Interviewer: The target is Pisl_0803, a UPF0173 metal-dependent hydrolase from the TACK group of archaea, and the site lies mostly on its loops.

The target sequence is: MQIRWFGHAAFILESGSLKILIDPWISNPLSPVSLQDVKNLKPTHILVTHDHFDHLGDAIDISKATGAPIVGTYELTLEVAEKGIPEAQTLPMNIGGTIKLGDGVEIYMTQALHTANRGAPSGFVIATPEGTVYHAGDTGLFKDMELIAELYDIDVALLPIGSVFTMGPREAAIAVQLLRPKKVVPMHYNTFPLIKQDPEDFKSRVEAISRVKVYLMKPGDTLRI

The starting minibinder, 83 residues long, is: SEEELKEEFEIALKIVENFKKKFKKRSDDVYIELYMKDGKMHLEAKGDDEEMRNDISNFSFYYGLEFRFYSSDGELIEERRVR

How do they meet?

Designer: Two binder helices and a loop rest against the target, around its Pro29, Phe53, Phe165 and Phe192. All structures and outcomes here are computed predictions, not measurements. Each design mutates the best binder so far, the parent, and is compared with it.

Interviewer: What is your best estimate: does Phe19→Val strengthen, weaken or preserve binding?

Designer: Weakens it greatly, by this estimate. Phe19, on the binder's first helix, lies against target Phe53. With valine, no reliable binding arrangement emerges, perhaps because the shorter side chain cannot reach that ring.

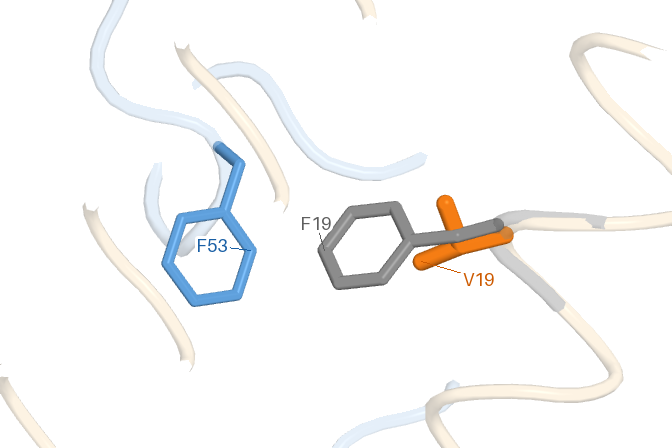
Phe19→Val beside target Phe53, with the old side chain gray, the new one orange and the target residue blue. Throughout, dashed lines are the polar contacts of just the one model drawn; a bond that most other predictions lack is treated as absent in the text.

Interviewer: Does Glu51→Gln + Asn54→His + Tyr63→Arg hold onto the target as well as the parent?

Designer: No, it is predicted to hold far less well. On the second helix, Glu51 forms a salt bridge with target Lys83 and Asn54 touches target Asn117, while Tyr63, in the following loop, covers target Phe192 and Pro193. The variant has no dependable placement, and the blame cannot be divided.

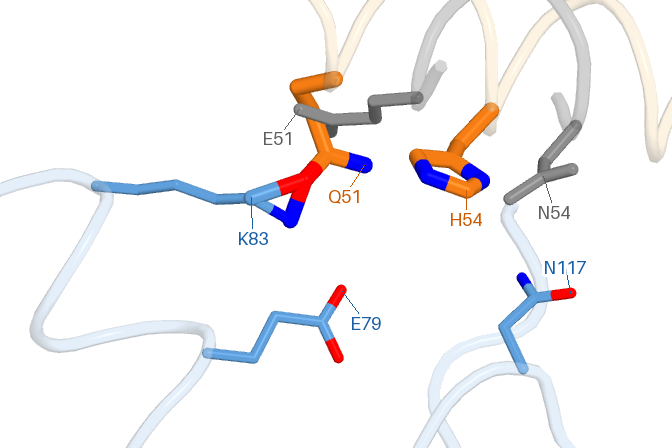
Glu51→Gln and Asn54→His with target Glu79, Lys83 and Asn117.

Interviewer: Claim: Glu51→Asp and the parent bind about equally. True or false?

Designer: False; the variant is predicted to bind better. Aspartate keeps the salt bridge to target Lys83 and adds one to target Arg118, which may outweigh sitting near the target's negative Glu79. This becomes the parent.

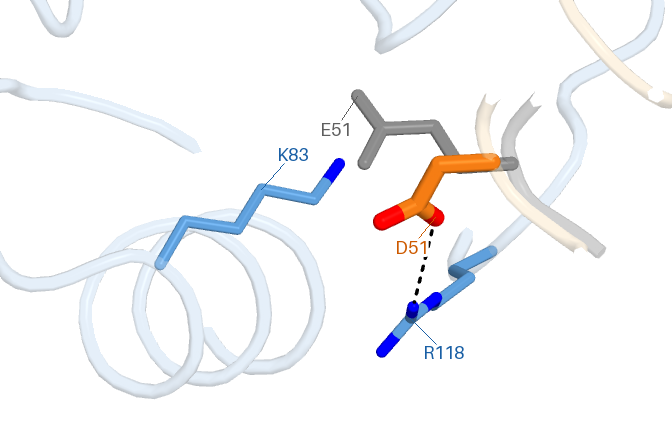
Glu51→Asp with target Lys83 and Arg118.

Interviewer: Is Tyr62→His + Tyr63→Phe a weaker or stronger partner?

Designer: Weaker, the prediction suggests. Phe63 keeps the old contacts, but His62 retains only target Phe165 and Phe192, losing tyrosine's hydrogen bond to target His52 and its contact with target Phe53 and Asp54. Binder Phe59 also leaves target Phe192. That points toward position 62 without isolating it.

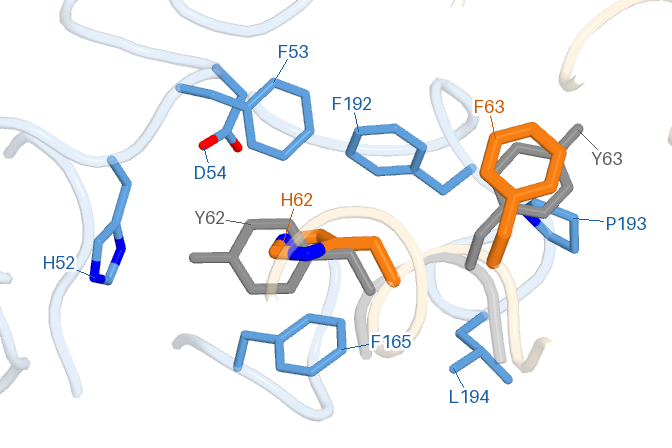
Tyr62→His + Tyr63→Phe among target His52, Phe53, Phe165, Phe192 and Pro193.

Interviewer: Would Glu8→Asp + Asp51→Glu + Phe61→Pro strengthen the binder's grip?

Designer: Yes, the modelled grip strengthens. Asp8, on the first helix, stays against target Pro193 but loses a salt bridge to target Lys196, and the restored Glu51 gives up target Arg118. Pro61 still touches target Phe165.

Nearby, binder Tyr62 trades target His52 and Phe53 for packing and a backbone-to-backbone hydrogen bond with target Leu194, and binder Asn58 gains a hydrogen bond to target Asn117. Proline may reshape the end of the second helix, but the credit belongs to the combination, and all three mutations carry forward.

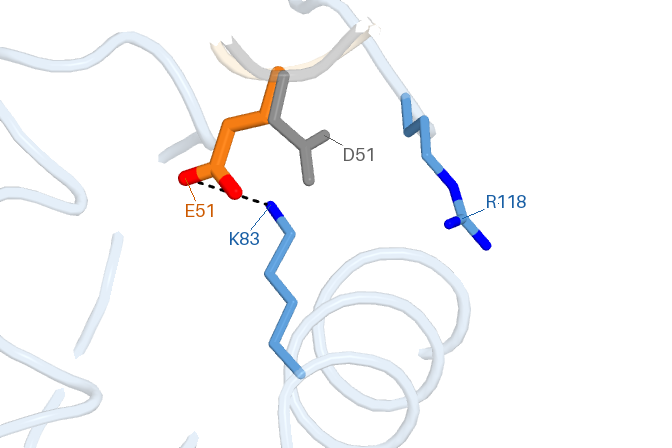
Asp51→Glu with target Lys83 and Arg118.

Interviewer: What is your estimate for Ile15→Ala + Phe59→Tyr + Pro61→Ala?

Designer: Much weaker binding, as computed. In the parent, Ile15 meets target Trp25 and Pro29, Phe59 meets target Phe53, and Pro61 meets target Phe165. The variant yields no trustworthy complex. Lost hydrophobic bulk, an added hydroxyl or a freer backbone could each contribute.

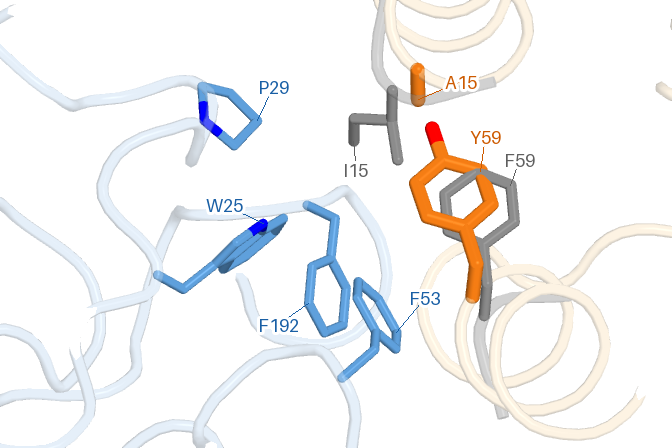
Ile15→Ala and Phe59→Tyr with target Trp25, Pro29, Phe53 and Phe192.

Interviewer: Does Ile11→Phe + Asn58→Leu + Tyr63→Trp hold on as well as before?

Designer: No, its expected hold is far poorer. Leucine cannot make Asn58's hydrogen bond to target Asn117, and larger rings may crowd the places where Ile11 meets target Pro29 and Tyr63 meets target Phe192 and Pro193. With no convincing arrangement to inspect, that remains inference.

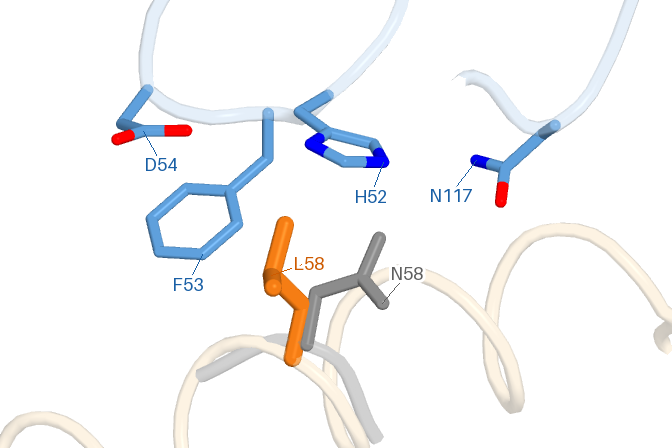
Asn58→Leu with target His52, Phe53, Asp54 and Asn117.

Interviewer: True or false: Glu51→Ser + Asp55→Pro binds about as well as the parent.

Designer: False; predicted binding is far worse, and the binder's position is uncertain. Serine lacks the charge to pair with target Lys83. Asp55 rests on target Phe53 from the middle of the second helix, where proline would probably disrupt the backbone hydrogen bonds.

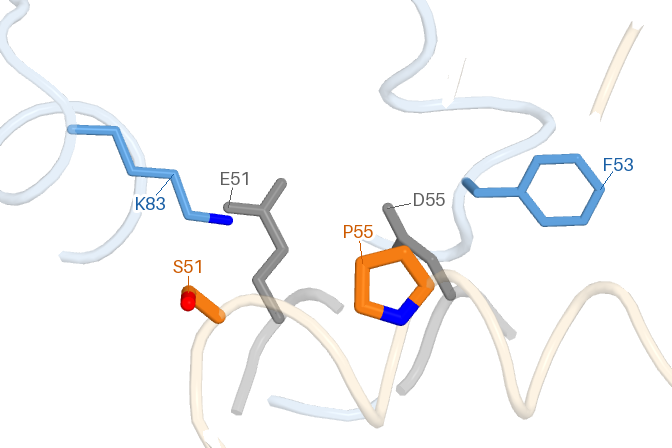
Glu51→Ser + Asp55→Pro with target Phe53 and Lys83.

Interviewer: Is Glu50→Lys + Asn58→Gln + Pro61→Ile a weaker or stronger partner?

Designer: Much weaker, it appears from the prediction. Position 50 has no lasting target contact either way. Gln58 keeps target Phe53 and Asn117 and adds His52, while Ile61 still touches target Phe165. However, binder Tyr62 regains target Phe53 and loses target Ile195 and Leu194, backbone bond included. Replacing proline might cause that shift.

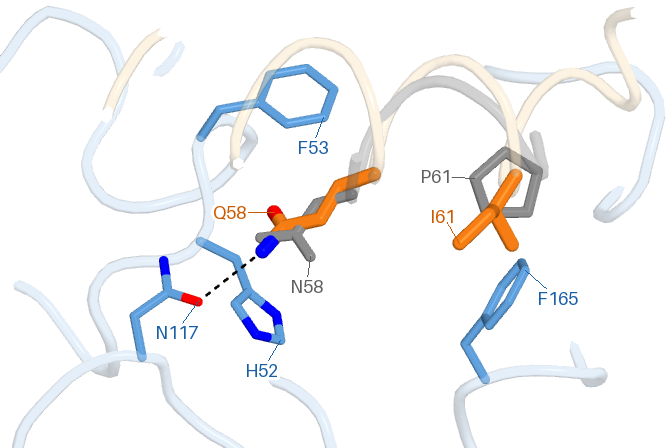
Asn58→Gln and Pro61→Ile with target His52, Phe53, Asn117 and Phe165.

Interviewer: Would Asn58→Gln + Gly64→Lys tighten the grip?

Designer: Yes, computed binding strengthens. The longer glutamine again reaches target His52 while keeping the hydrogen bond to target Asn117. Binder Phe59 regains target Phe192, and binder Tyr62 regains target Phe53, this time keeping Leu194. Lys64, in the binder's loop, makes no consistent contact but could act indirectly. Both mutations enter the parent.

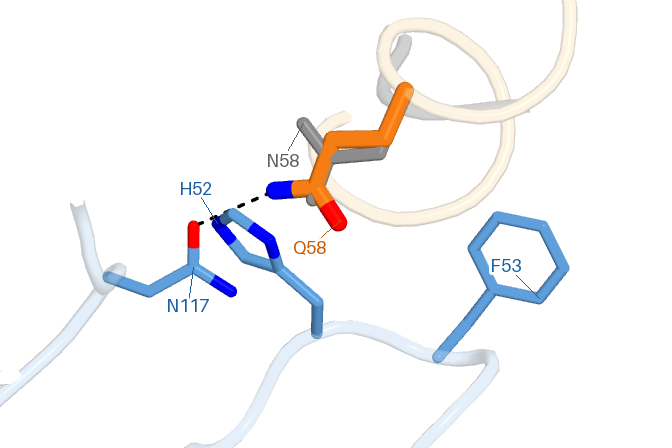
Asn58→Gln with target His52, Phe53 and Asn117.

Interviewer: Would you estimate that Asp8→Glu + Glu51→Met + Tyr62→Ala strengthens, weakens or preserves binding?

Designer: Weakens it sharply, by this estimate. Tyr62 sits among target Phe53, Phe165, Phe192, Leu194 and Ile195, whereas alanine reaches only Phe192. Met51 touches target Lys83 without a salt bridge, and Glu8 stays on target Pro193. A new bridge from binder Glu50 to target Arg118 apparently cannot compensate.

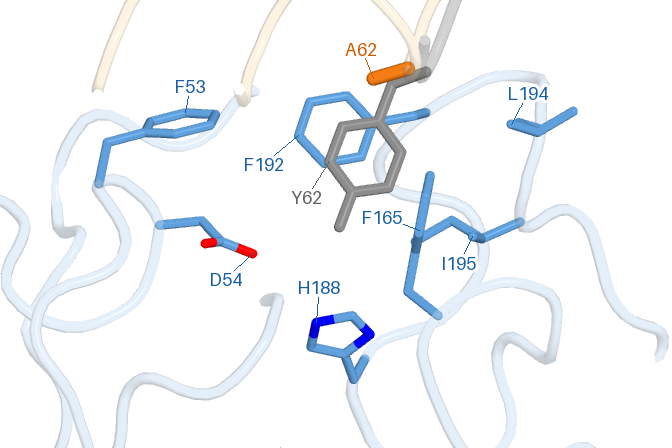
Tyr62→Ala among target Phe53, Phe165, Phe192, Leu194 and Ile195.

Interviewer: Does Glu51→Asp + Phe59→Tyr still hold on as well?

Designer: No, its modelled hold is much weaker. Asp51 bridges to target Lys83 but approaches the like-charged target Glu79. Tyr59 keeps target Phe53 and Phe192, yet binder Pro61 loses target Phe165, and binder Tyr62 loses packing against target Phe53 and Leu194. The added hydroxyl may disturb this hydrophobic cluster.

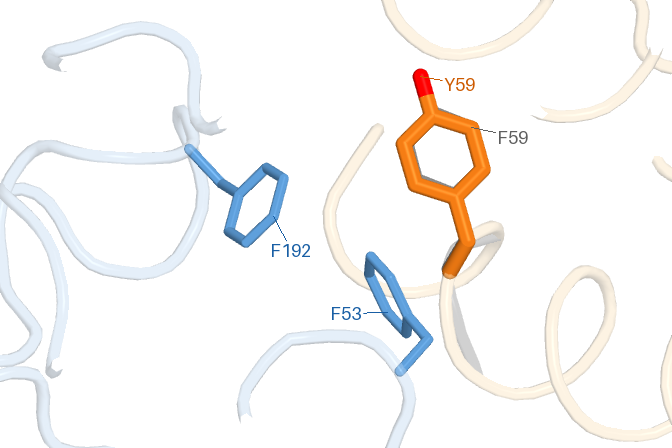
Phe59→Tyr with target Phe53 and Phe192.

Interviewer: Claim: Glu51→Asp alone binds about as well as the current parent. True or false?

Designer: True, they are predicted to be about equal, so Glu51 stays. Aspartate again bridges to target Lys83 and Arg118 near target Glu79, but its earlier advantage is gone, and these contacts don't explain why. This does implicate Phe59→Tyr in the previous design's loss.

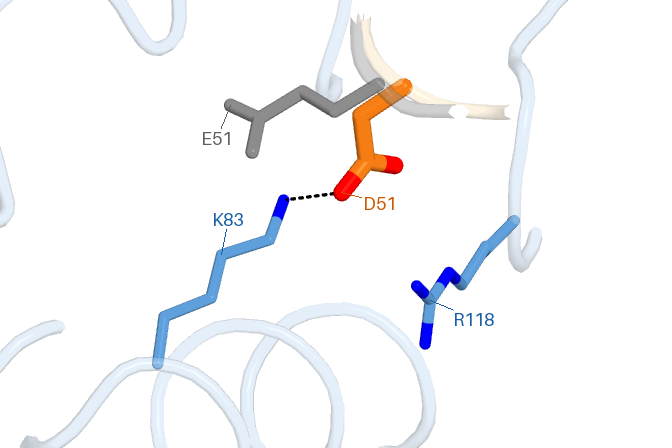
Glu51→Asp beside target Lys83 and Arg118.

Interviewer: Is Phe19→Val + Asn54→Ser a stronger or weaker partner?

Designer: Far weaker, as modelled. Val19 loses target Phe53, and Ser54 only grazes target Asn117. Binder Gln58 moves its hydrogen bond from Asn117 to the backbone of target Phe53, while binder Pro61 and Tyr62 lose target Phe165 and Phe53 respectively. Binder Asp8 gains a salt bridge to target Lys196, seemingly too little. Valine's earlier result makes it the likelier cause.

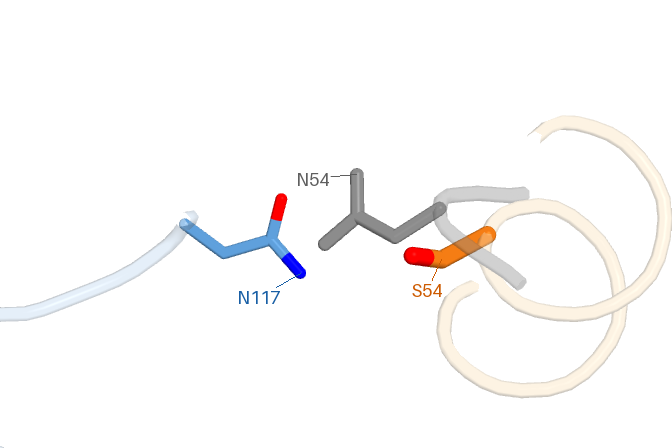
Asn54→Ser with target Asn117.

Interviewer: Would Asn54→Ser + Asp55→Val + Tyr62→Asn strengthen the grip?

Designer: No, the predicted grip weakens. Ser54 hydrogen-bonds to target Asn117, and Val55 still meets target Phe53. Asn62 keeps the backbone bond to target Leu194 but packs only against target Phe192, which binder Phe59 loses. The missing ring is a plausible cause.

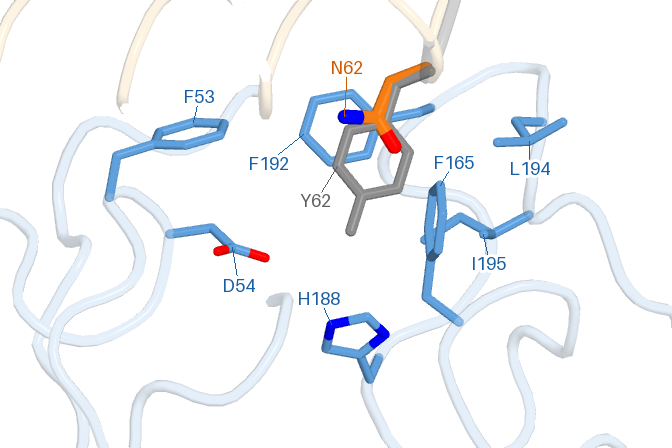
Tyr62→Asn among target Phe53, Phe165, Phe192, Leu194 and Ile195.

Interviewer: What is your best estimate for Phe59→Trp?

Designer: Binding is expected to weaken greatly. Tryptophan keeps target Phe53 and Phe192, but binder Tyr62 loses Phe53. As with tyrosine here, a larger side chain seems to unsettle its neighbours.

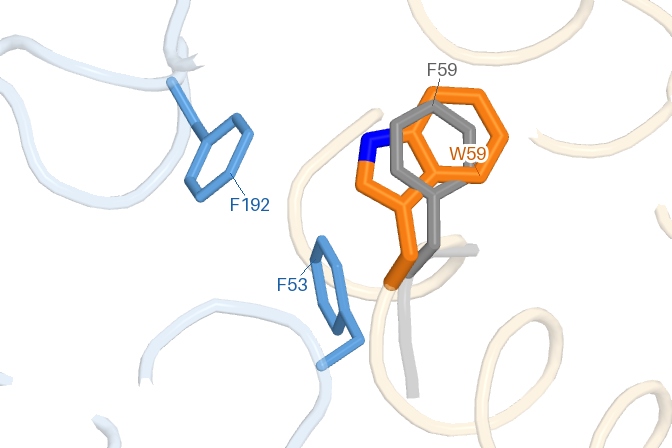
Phe59→Trp with target Phe53 and Phe192.

Interviewer: Does Tyr62→Ser hold on as well as the parent?

Designer: No, far less well, by prediction. Serine keeps only target Phe192, the backbone bond to target Leu194 disappears, and the binder shifts. This lone mutation is the clearest sign that Tyr62 anchors the interface.

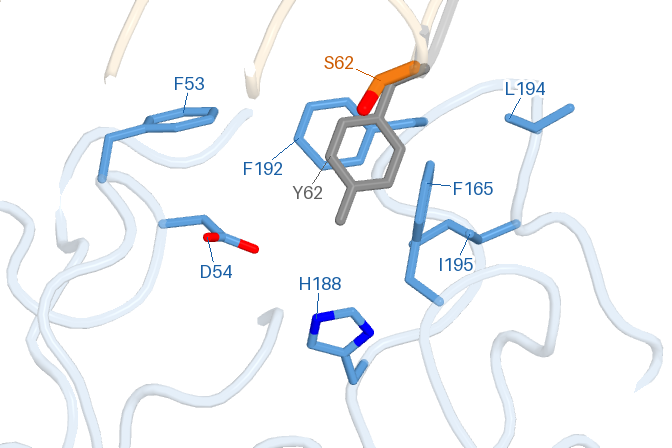
Tyr62→Ser among target Phe53, Phe165, Phe192, Leu194 and Ile195.

Interviewer: Which design is best overall?

Designer: The one carrying Glu8→Asp + Asn58→Gln + Phe61→Pro + Gly64→Lys relative to the start. Its predicted binding is far better than the starting design's, and its interface is modelled with confidence.

Its sequence is: SEEELKEDFEIALKIVENFKKKFKKRSDDVYIELYMKDGKMHLEAKGDDEEMRNDISQFSPYYKLEFRFYSSDGELIEERRVR

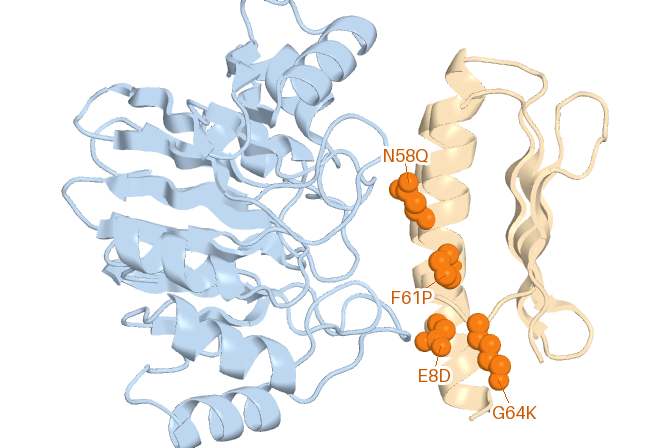
The whole final complex, with the target pale blue, the binder pale orange and side chains that differ from the start as orange spheres.

Interviewer: What does this target want from a binder?

Designer: The predictions favor a closely fitted aromatic core: binder Phe19 on target Phe53, binder Phe59 against target Phe53 and Phe192, and binder Tyr62 in the hydrophobic cluster, its backbone bonded to target Leu194. Binder Pro61 and a hydrogen-bonding Gln58 suit this arrangement, though each improves things only as part of a combination here.

Around that core, they favor an acid at binder position 51, facing target Lys83. They also support keeping the binder's hydrophobic Ile11 and Ile15 and aromatic Tyr63, although that evidence comes from combined mutations.

They disfavor shrinking positions 19 or 62, enlarging 59 and, less certainly, putting proline mid-helix at 55. A side chain can keep its own contacts while its neighbours lose theirs, so judge each mutation across the whole interface.